# A minibinder against a YggS family enzyme

The surface covered by this binder consisted mostly of loops, with a few strand and helix residues among them, and it mixed nonpolar side chains with polar and positively charged ones. It belonged to a YggS family pyridoxal phosphate-dependent enzyme from Actinomycetota. The binder was a 70-residue, three-helix protein that presented mainly its third helix to the target.

Target sequence: MYLDKLESLNQEITALQKNYGLDNRKVEIMVVTKNQSNDTVTQLMDYKHNYFGENRVDELKVKKQSFPSARFAFIAPIQSRKFQTIMDYADEIHSIRRKKEIKIMSDSSWGGDYFIQVNIDNDTQKSGVEFAEVAQLIAYAEKEYKLPKGLMCIRSLSKDSNSSESFEKMKELNKAIKQIYPNYMSKLSMGMSNDYREAIIYGATVVRIGSKIFGF

Starting binder: MTEEQEKKEEKIKKEIKELLEKEDTMPPEEMVSRLEELLEKVEEQPFFDLEIQLEHMISHFKDRIKEAAQ

Co-folded model of the target and the binder:
Amino acid sequence: MYLDKLESLNQEITALQKNYGLDNRKVEIMVVTKNQSNDTVTQLMDYKHNYFGENRVDELKVKKQSFPSARFAFIAPIQSRKFQTIMDYADEIHSIRRKKEIKIMSDSSWGGDYFIQVNIDNDTQKSGVEFAEVAQLIAYAEKEYKLPKGLMCIRSLSKDSNSSESFEKMKELNKAIKQIYPNYMSKLSMGMSNDYREAIIYGATVVRIGSKIFGF
Amino acid sequence: MTEEQEKKEEKIKKEIKELLEKEDTMPPEEMVSRLEELLEKVEEQPFFDLEIQLEHMISHFKDRIKEAAQ
Repeated sequence: MYLDKLESLNQEITALQKNYGLDNRKVEIMVVTKNQSNDTVTQLMDYKHNYFGENRVDELKVKKQSFPSARFAFIAPIQSRKFQTIMDYADEIHSIRRKKEIKIMSDSSWGGDYFIQVNIDNDTQKSGVEFAEVAQLIAYAEKEYKLPKGLMCIRSLSKDSNSSESFEKMKELNKAIKQIYPNYMSKLSMGMSNDYREAIIYGATVVRIGSKIFGF
Repeated sequence: MTEEQEKKEEKIKKEIKELLEKEDTMPPEEMVSRLEELLEKVEEQPFFDLEIQLEHMISHFKDRIKEAAQ
């Protein structure tokens, strides 16, 4: 039963944070509701869970219209022709990675929260350059629009490692940004069904869980 | 997930990893095409983590096609 799986996950995360001395950090579970019915979302909200992720713009729109009091995050790559609809219906966008996207949000005066997606696993030799590129994008955002709420990553399947290297790099990048921008909220959207435990240990404040809750 | 679904997911993960190992020798247009075929197989399954990873990989290689055209 998916509600039992969500309850077990909540208990697991609480225990994990206590065991690692991390219980002073709030960790939110984003329940990914792709292909889930309105009845499923109703049951989750009756269970007092109201934070959801969507990867398809049509489902995002329908679900936000049906559940306007819930928070919906969009987590997939942004298609330009659908970006206005994403802004109309998402409370958060976790997949921002271009100056053009920041400019569009600014020109729209969109008031939601956004995360910059970092390509953390693309080439270990490029990690320092990736920091410089992220720092440049954040400087642009601060001047043009507003600071992001945090950073997001999705670990690449090409990384053959149980190591925390990607999450550790995200944590260090987030610290560096906070040193430059004291008002930065320092959120980290990272960790999915197969790696959320390690992500939490290394600083995740949002984990994105679909198949662990809705798997058969 | 059933044991059968878990084996299917692992097979698709293995196919993706094999494609990515060829990144330096495969045109980005071909990589996009092959990843999109795998995405179609995944979209009808409860493999959400894999679906989102494929969507972001496809977007990455589409960006490389645009950059190469400059």

All structures and outcomes were computed rather than measured, each effect coming from a comparison of predicted interfaces. Every trial was built on the best design so far, called the reference, and judged against it.

## The third helix and its surroundings

In trial 1, L50F was predicted to reduce affinity relative to the starting design. The binder's leucine had only grazed target L157, and the larger phenylalanine did the same. Binder Q53 and M57 picked up contacts with target K126, so the contacts did not explain the decline. The edit was dropped.

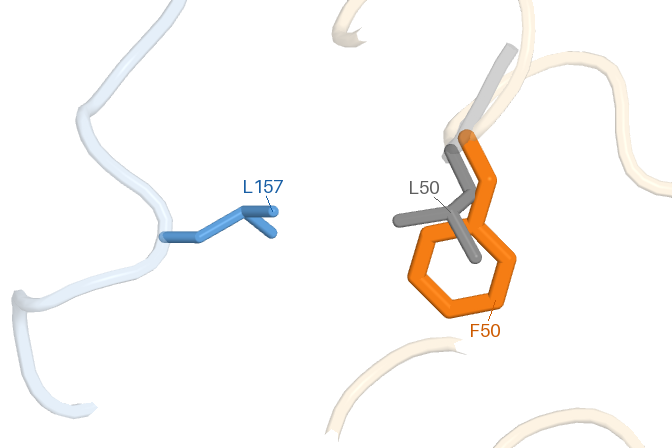
L50F beside target L157, with the old side chain in gray, the new one in orange and target residues in blue. These views use one predicted model apiece and draw its polar contacts as dashes; the text follows the consensus of the predictions, so the two can differ.

In trial 2, the modelled grip of the E51K variant loosened greatly. Binder E51 had formed salt bridges with target K34 and R56 and a hydrogen bond with target N55. Lysine only rested against K34, and the backbone hydrogen bond from binder E43 to that residue also disappeared. The charge reversal probably replaced attraction with repulsion, and it was not kept.

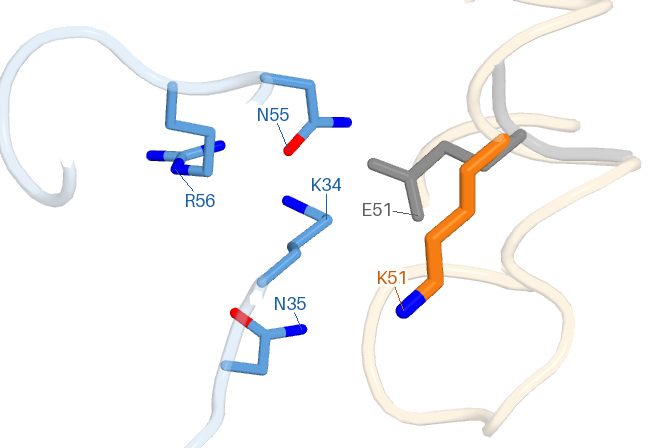
E51K with target K34, N35, N55 and R56.

With I16T/E43D/I52A in place in trial 3, the binder was expected to bind worse. Binder T16 still touched target L157, and D43 exchanged a backbone hydrogen bond to target K34 for a salt bridge with target R56. Binder I52 had nestled against target I75, A76 and M192, whereas alanine only brushed I154 and M192. Lost nonpolar packing was a plausible cause, though this trial could not separate the edits. The starting design remained the reference.

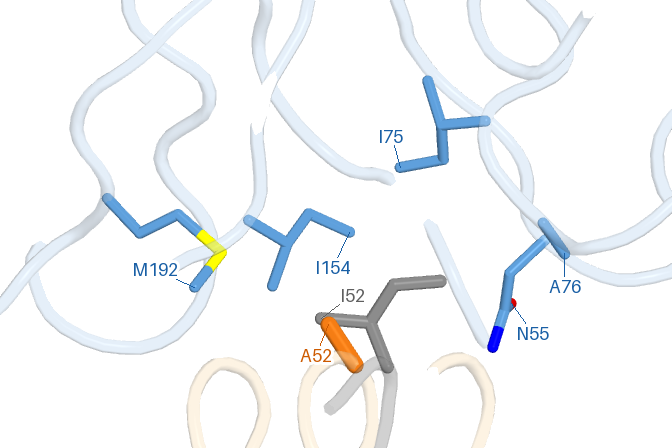
I52A with target N55, I75, A76, I154 and M192.

## Around target L157 and M192

K17L, in trial 4, was predicted to enhance affinity. The binder's lysine had lain against target L157, and leucine reached S158 as well. Binder K13 also met L157, P46 met target G215, and E43 gained a salt bridge with target R56. A nonpolar side chain presumably suited the neighbourhood of L157 better than a charged one. This variant became the reference.

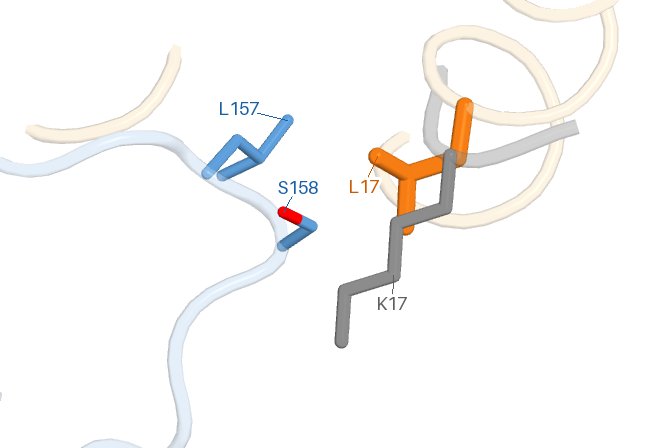
K17L with target L157 and S158.

The computed grip of the Q53K variant in trial 5 neither tightened nor loosened appreciably. Like the binder's glutamine, lysine lay along target I154 and L157 and hydrogen-bonded to the backbone of R155, adding a contact with M192. Both side chains carry a hydrogen-bond donor on a flexible stalk, which may explain the tolerance. Q53 stayed.

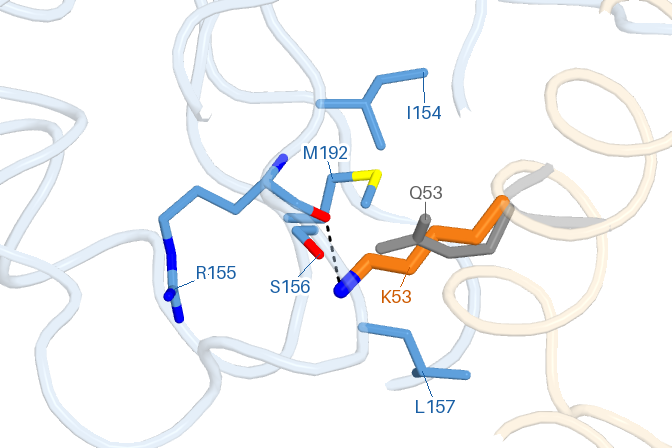
Q53K with target I154, R155, S156, L157 and M192.

Trial 6 made I52A alone, and the binder was expected to bind worse. Of the isoleucine's target partners, I75, A76 and M192, alanine retained only M192. Binder F48 shifted from target N55 and I75 toward G210, S211 and F214, and binder Q53 lost target I154. The bulk of I52 therefore seemed both to fill a nonpolar hollow and to position its neighbours, and it was retained.

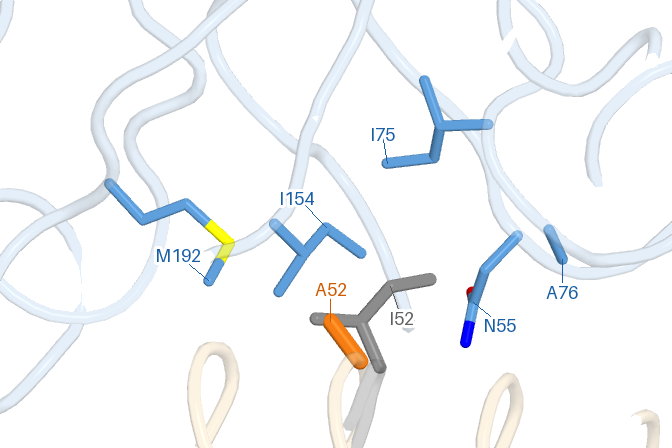
I52A with target N55, I75, A76, I154 and M192.

In trial 7, L20A/Q53I/H60Q was predicted to reduce affinity. Shortening binder L20 removed its contact with target Q125. Binder I53 kept target L157 but had no side-chain donor for the backbone of R155. Binder H60 had covered target T124, Q125 and K126 and hydrogen-bonded to the T124 backbone, while glutamine touched only Q125. Every edit gave something up, so none could be singled out, and all were discarded.

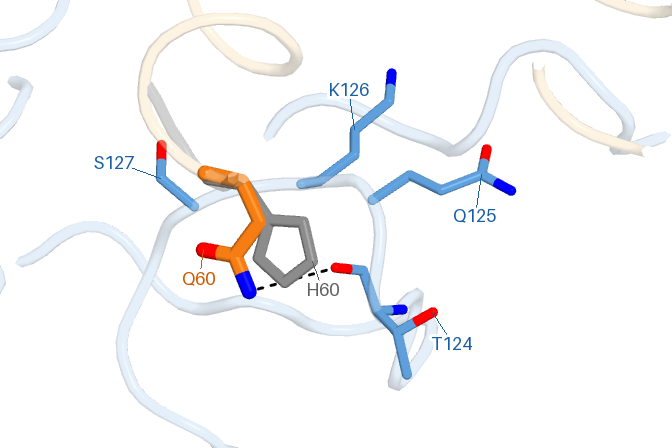
H60Q with target T124, Q125, K126 and S127.

## The rim and the centre of the site

In trial 8, the modelled grip of the E23Y variant stayed about the same. The glutamate, in a binder loop, had scarcely reached target T124, while tyrosine lay against T124 and Q125. Extra contact at this edge apparently counted for little, and the reference was unchanged.

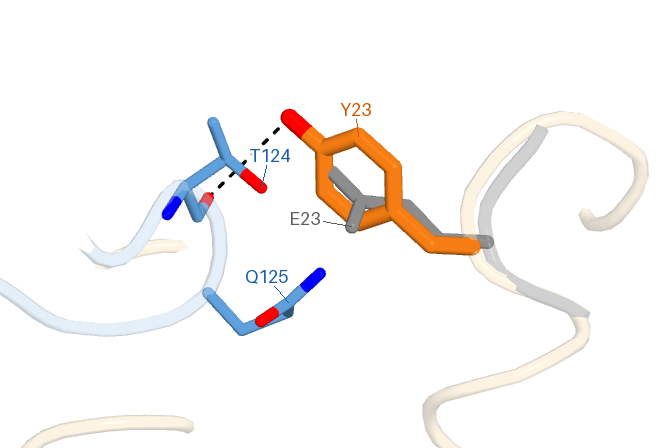
E23Y with target T124 and Q125.

With D49E in trial 9, the binder was expected to bind about as well as before. Binder D49 had rested on target M192 and hydrogen-bonded to S193 and N194. The longer glutamate kept M192 and bonded to target S193 and S211 instead. One set of polar partners seemed to substitute for another, and D49 stayed.

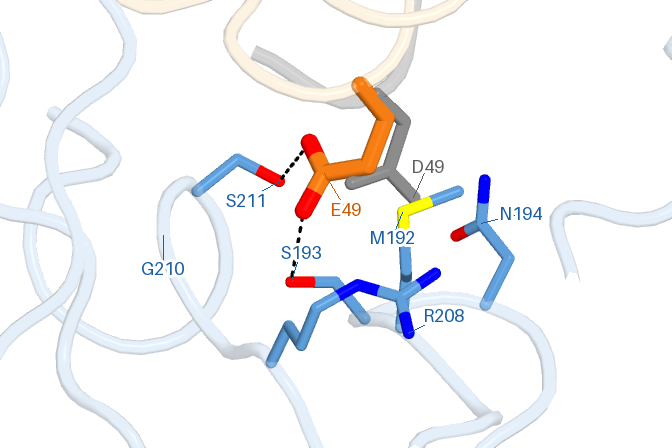
D49E with target M192, S193, N194, R208, G210 and S211.

H56Y, in trial 10, was predicted to strengthen binding. The binder's histidine had hydrogen-bonded to target Q117 and the I75 backbone, amid A76, P77, S127 and I154. Tyrosine kept the I75 bond, packed against Q117 instead of bonding to it, extended to target K126 and M152, and gained a backbone-to-backbone hydrogen bond with S127. The larger ring probably filled this pocket more fully while still offering a polar tip. The edit joined K17L in the reference.

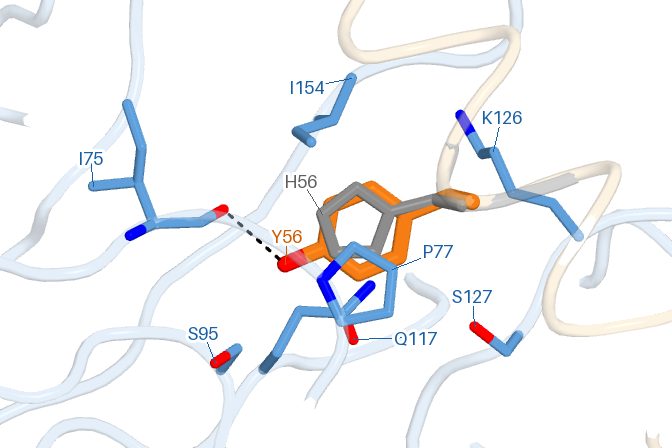
H56Y with target I75, P77, S95, Q117, K126, S127 and I154.

In trial 11, the computed grip of the D63E variant was essentially unchanged. Either acid at this binder position formed salt bridges with target R97 and R98. The flexible arginines could presumably accommodate both lengths, and the edit was not adopted.

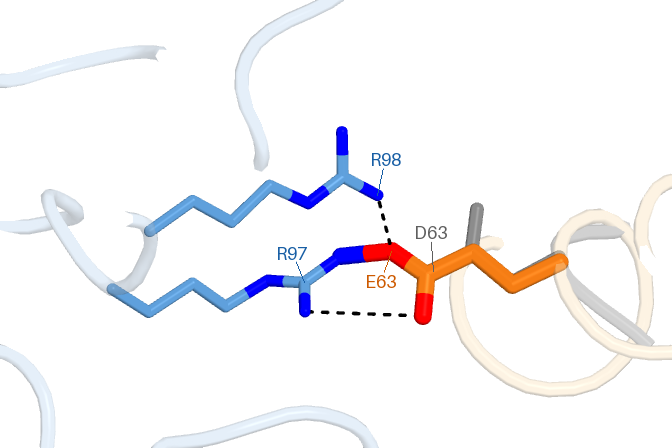
D63E with target R97 and R98.

## The L157 flank and nearby positions

With I16D in trial 12, the binder was expected to bind far worse. Binder I16 had packed against target L157, but aspartate found no stable partner. Binder K13 and L17 lost L157 too, and L17 lost target S158. A charge in this nonpolar cluster probably displaced the first helix from the target loop. I16 was retained.

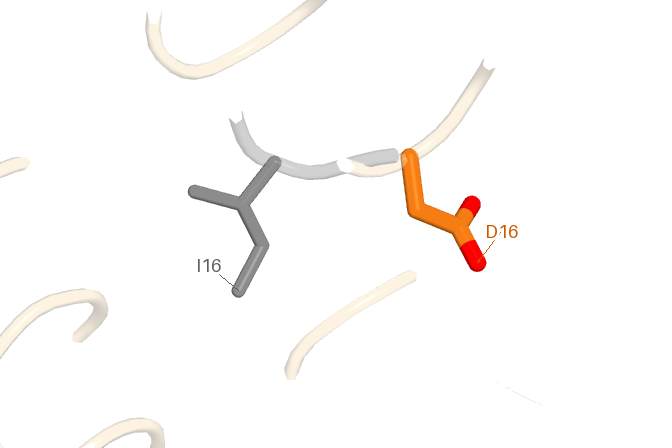
I16D, with the old binder laid onto the new pose and no target residue near enough to draw.

L17I, in trial 13, was predicted to preserve affinity. The binder's leucine had contacted target L157 and S158, while isoleucine only skimmed L157. This suggested that the earlier benefit of K17L owed more to replacing lysine with a nonpolar residue than to leucine's exact contacts. L17 stayed.

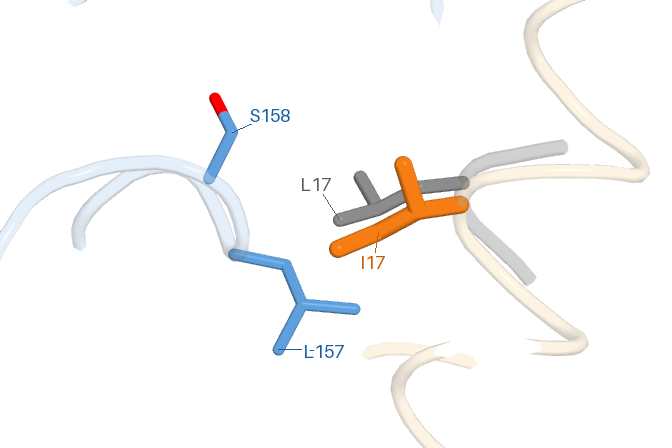
L17I with target L157 and S158.

In trial 14, the modelled grip of the L50M/Q53I/R64N variant loosened sharply. Binder M50 lost the leucine's contact with target L157, and N64 lost the arginine's faint contact with target T124. Binder I53 lay against target I154 and L157 but gave up hydrogen bonds to K126 and the R155 backbone. Binder L20 and E23 also let go of target Q125. Q53I had now appeared in two unfavourable combinations, consistent with a need for a donor there, but it was never tested alone. The edits were dropped.

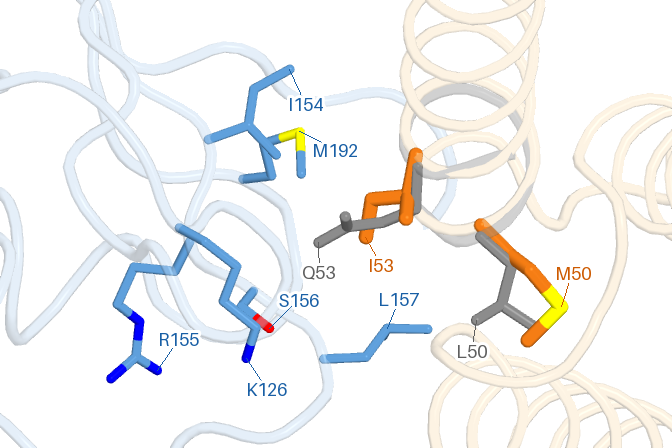
Q53I and L50M with target K126, I154, R155, S156, L157 and M192.

With M1I/L50M/E55Y in trial 15, the binder was expected to bind less well. Binder position 1 stayed marginal near target F216, and M50 again missed target L157. Binder Y55 kept the glutamate's packing on target N55 and P77 but not its hydrogen bond to N55. The backbone bonds from binder E43 to target K34 and N35 also vanished. The cost could not be assigned to one edit, and the reference stood.

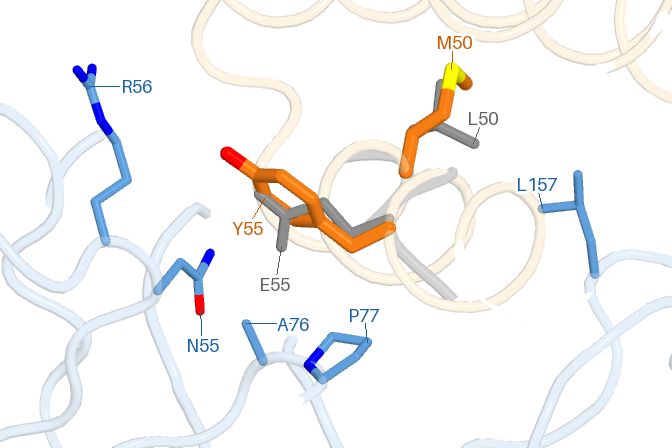
E55Y and L50M with target N55, R56, A76, P77 and L157.

## The N55 patch and the K126 loop

In trial 16, E43Y/E55Q/M57Y was predicted to enhance affinity. Binder Y43 kept the backbone hydrogen bonds to target K34 and N35 and added both a backbone bond and packing with target R56. Binder Q55 bonded to the backbone of target N55 as well as its side chain. Binder M57 had touched only target L157, whereas tyrosine also lay against Q125 and K126 and hydrogen-bonded to D123 and the L157 backbone, linking two target loops. These gains apparently outweighed the loss of binder D49's bonds to target N194 and of L50's contact with L157. The edits entered the reference together, their separate contributions unknown.

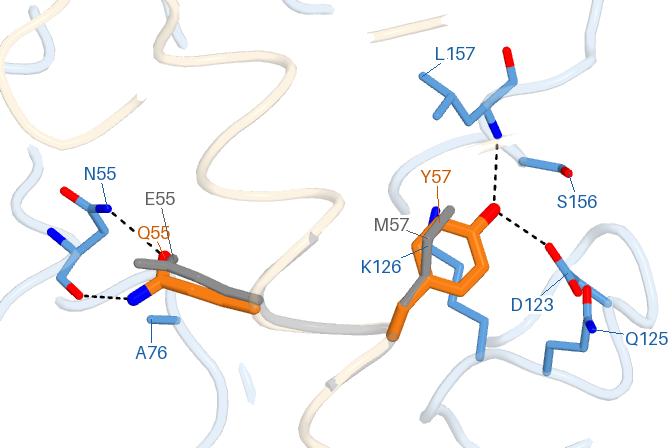
M57Y and E55Q with target N55, A76, D123, Q125, K126, S156 and L157.

In trial 17, the computed grip of the K13R/D49E/E51L variant weakened greatly. Binder R13 still touched target L157, and E49 kept target M192 while bonding to N194 in place of S193. Binder L51 lost the salt bridges to target K34 and R56 and the hydrogen bond to N55, and nearby backbone bonds from binder V42 and Y43 were lost too. Since D49E alone had been neutral and E51K very costly, removal of the acid at 51 was the likeliest cause. Nothing was carried forward.

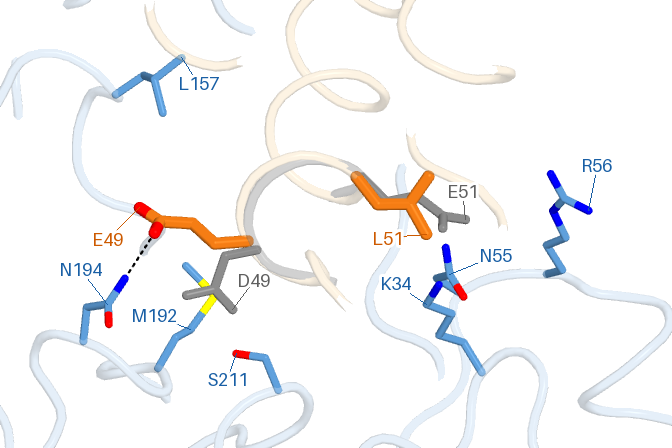
D49E and E51L with target K34, N55, R56, L157, M192, N194 and S211.

With L17K/E51M/Y56K in trial 18, the binder was expected to bind far worse. No reliable bound arrangement emerged, so new contacts could not be read. The edits removed the binder's leucine beside target L157, its acid beside target K34 and R56, and its ring in the pocket by target I75 and Q117. Earlier trials made each loss a plausible contributor, and the variant was set aside.

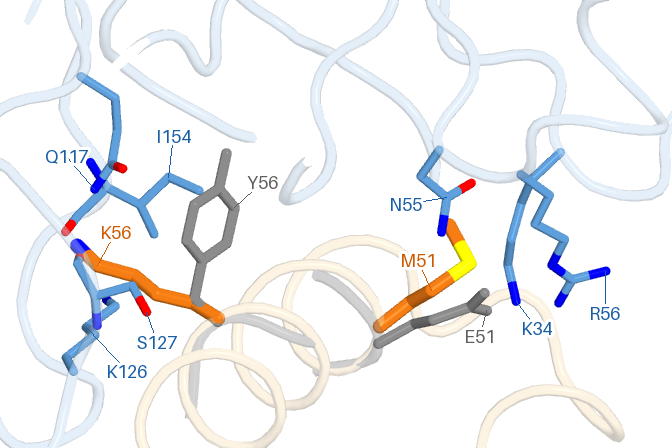
Y56K and E51M, with the variant laid onto the earlier design's pose, beside target K34, N55, R56, Q117, K126, S127 and I154.

## The whole interface

The best design was that of trial 16, carrying K17L/E43Y/E55Q/H56Y/M57Y. It was predicted to bind far better than the start, with a confidently modelled interface.

Final binder: MTEEQEKKEEKIKKEILELLEKEDTMPPEEMVSRLEELLEKVYEQPFFDLEIQLQYYISHFKDRIKEAAQ

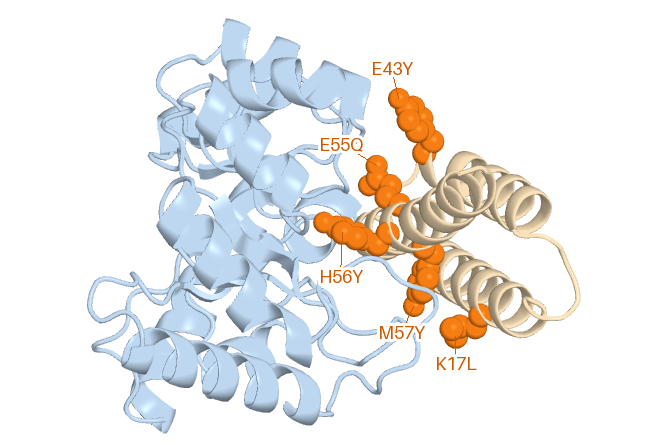
The final complex, with the target in pale blue, the binder in pale orange and the side chains that differ from the start as orange spheres.

The predictions favored an acid at binder position 51, facing target K34, N55 and R56. They favored a bulky nonpolar residue at 52 against target I75, A76 and M192, tyrosine at 56 in the adjoining pocket, and nonpolar residues at 16 and 17 against target L157. Binder Y43, Q55 and Y57 were favored as a set. A hydrogen-bond donor at 53 and histidine at 60 also appeared useful, although the evidence for needing them came from combined edits. Either acid served at 49 and 63, and a larger residue at 23 added no clear benefit.

The changes to avoid, by these predictions, were removing or reversing the charge at binder position 51, shrinking 52, placing phenylalanine at 50, and putting charged residues at 16 or 17.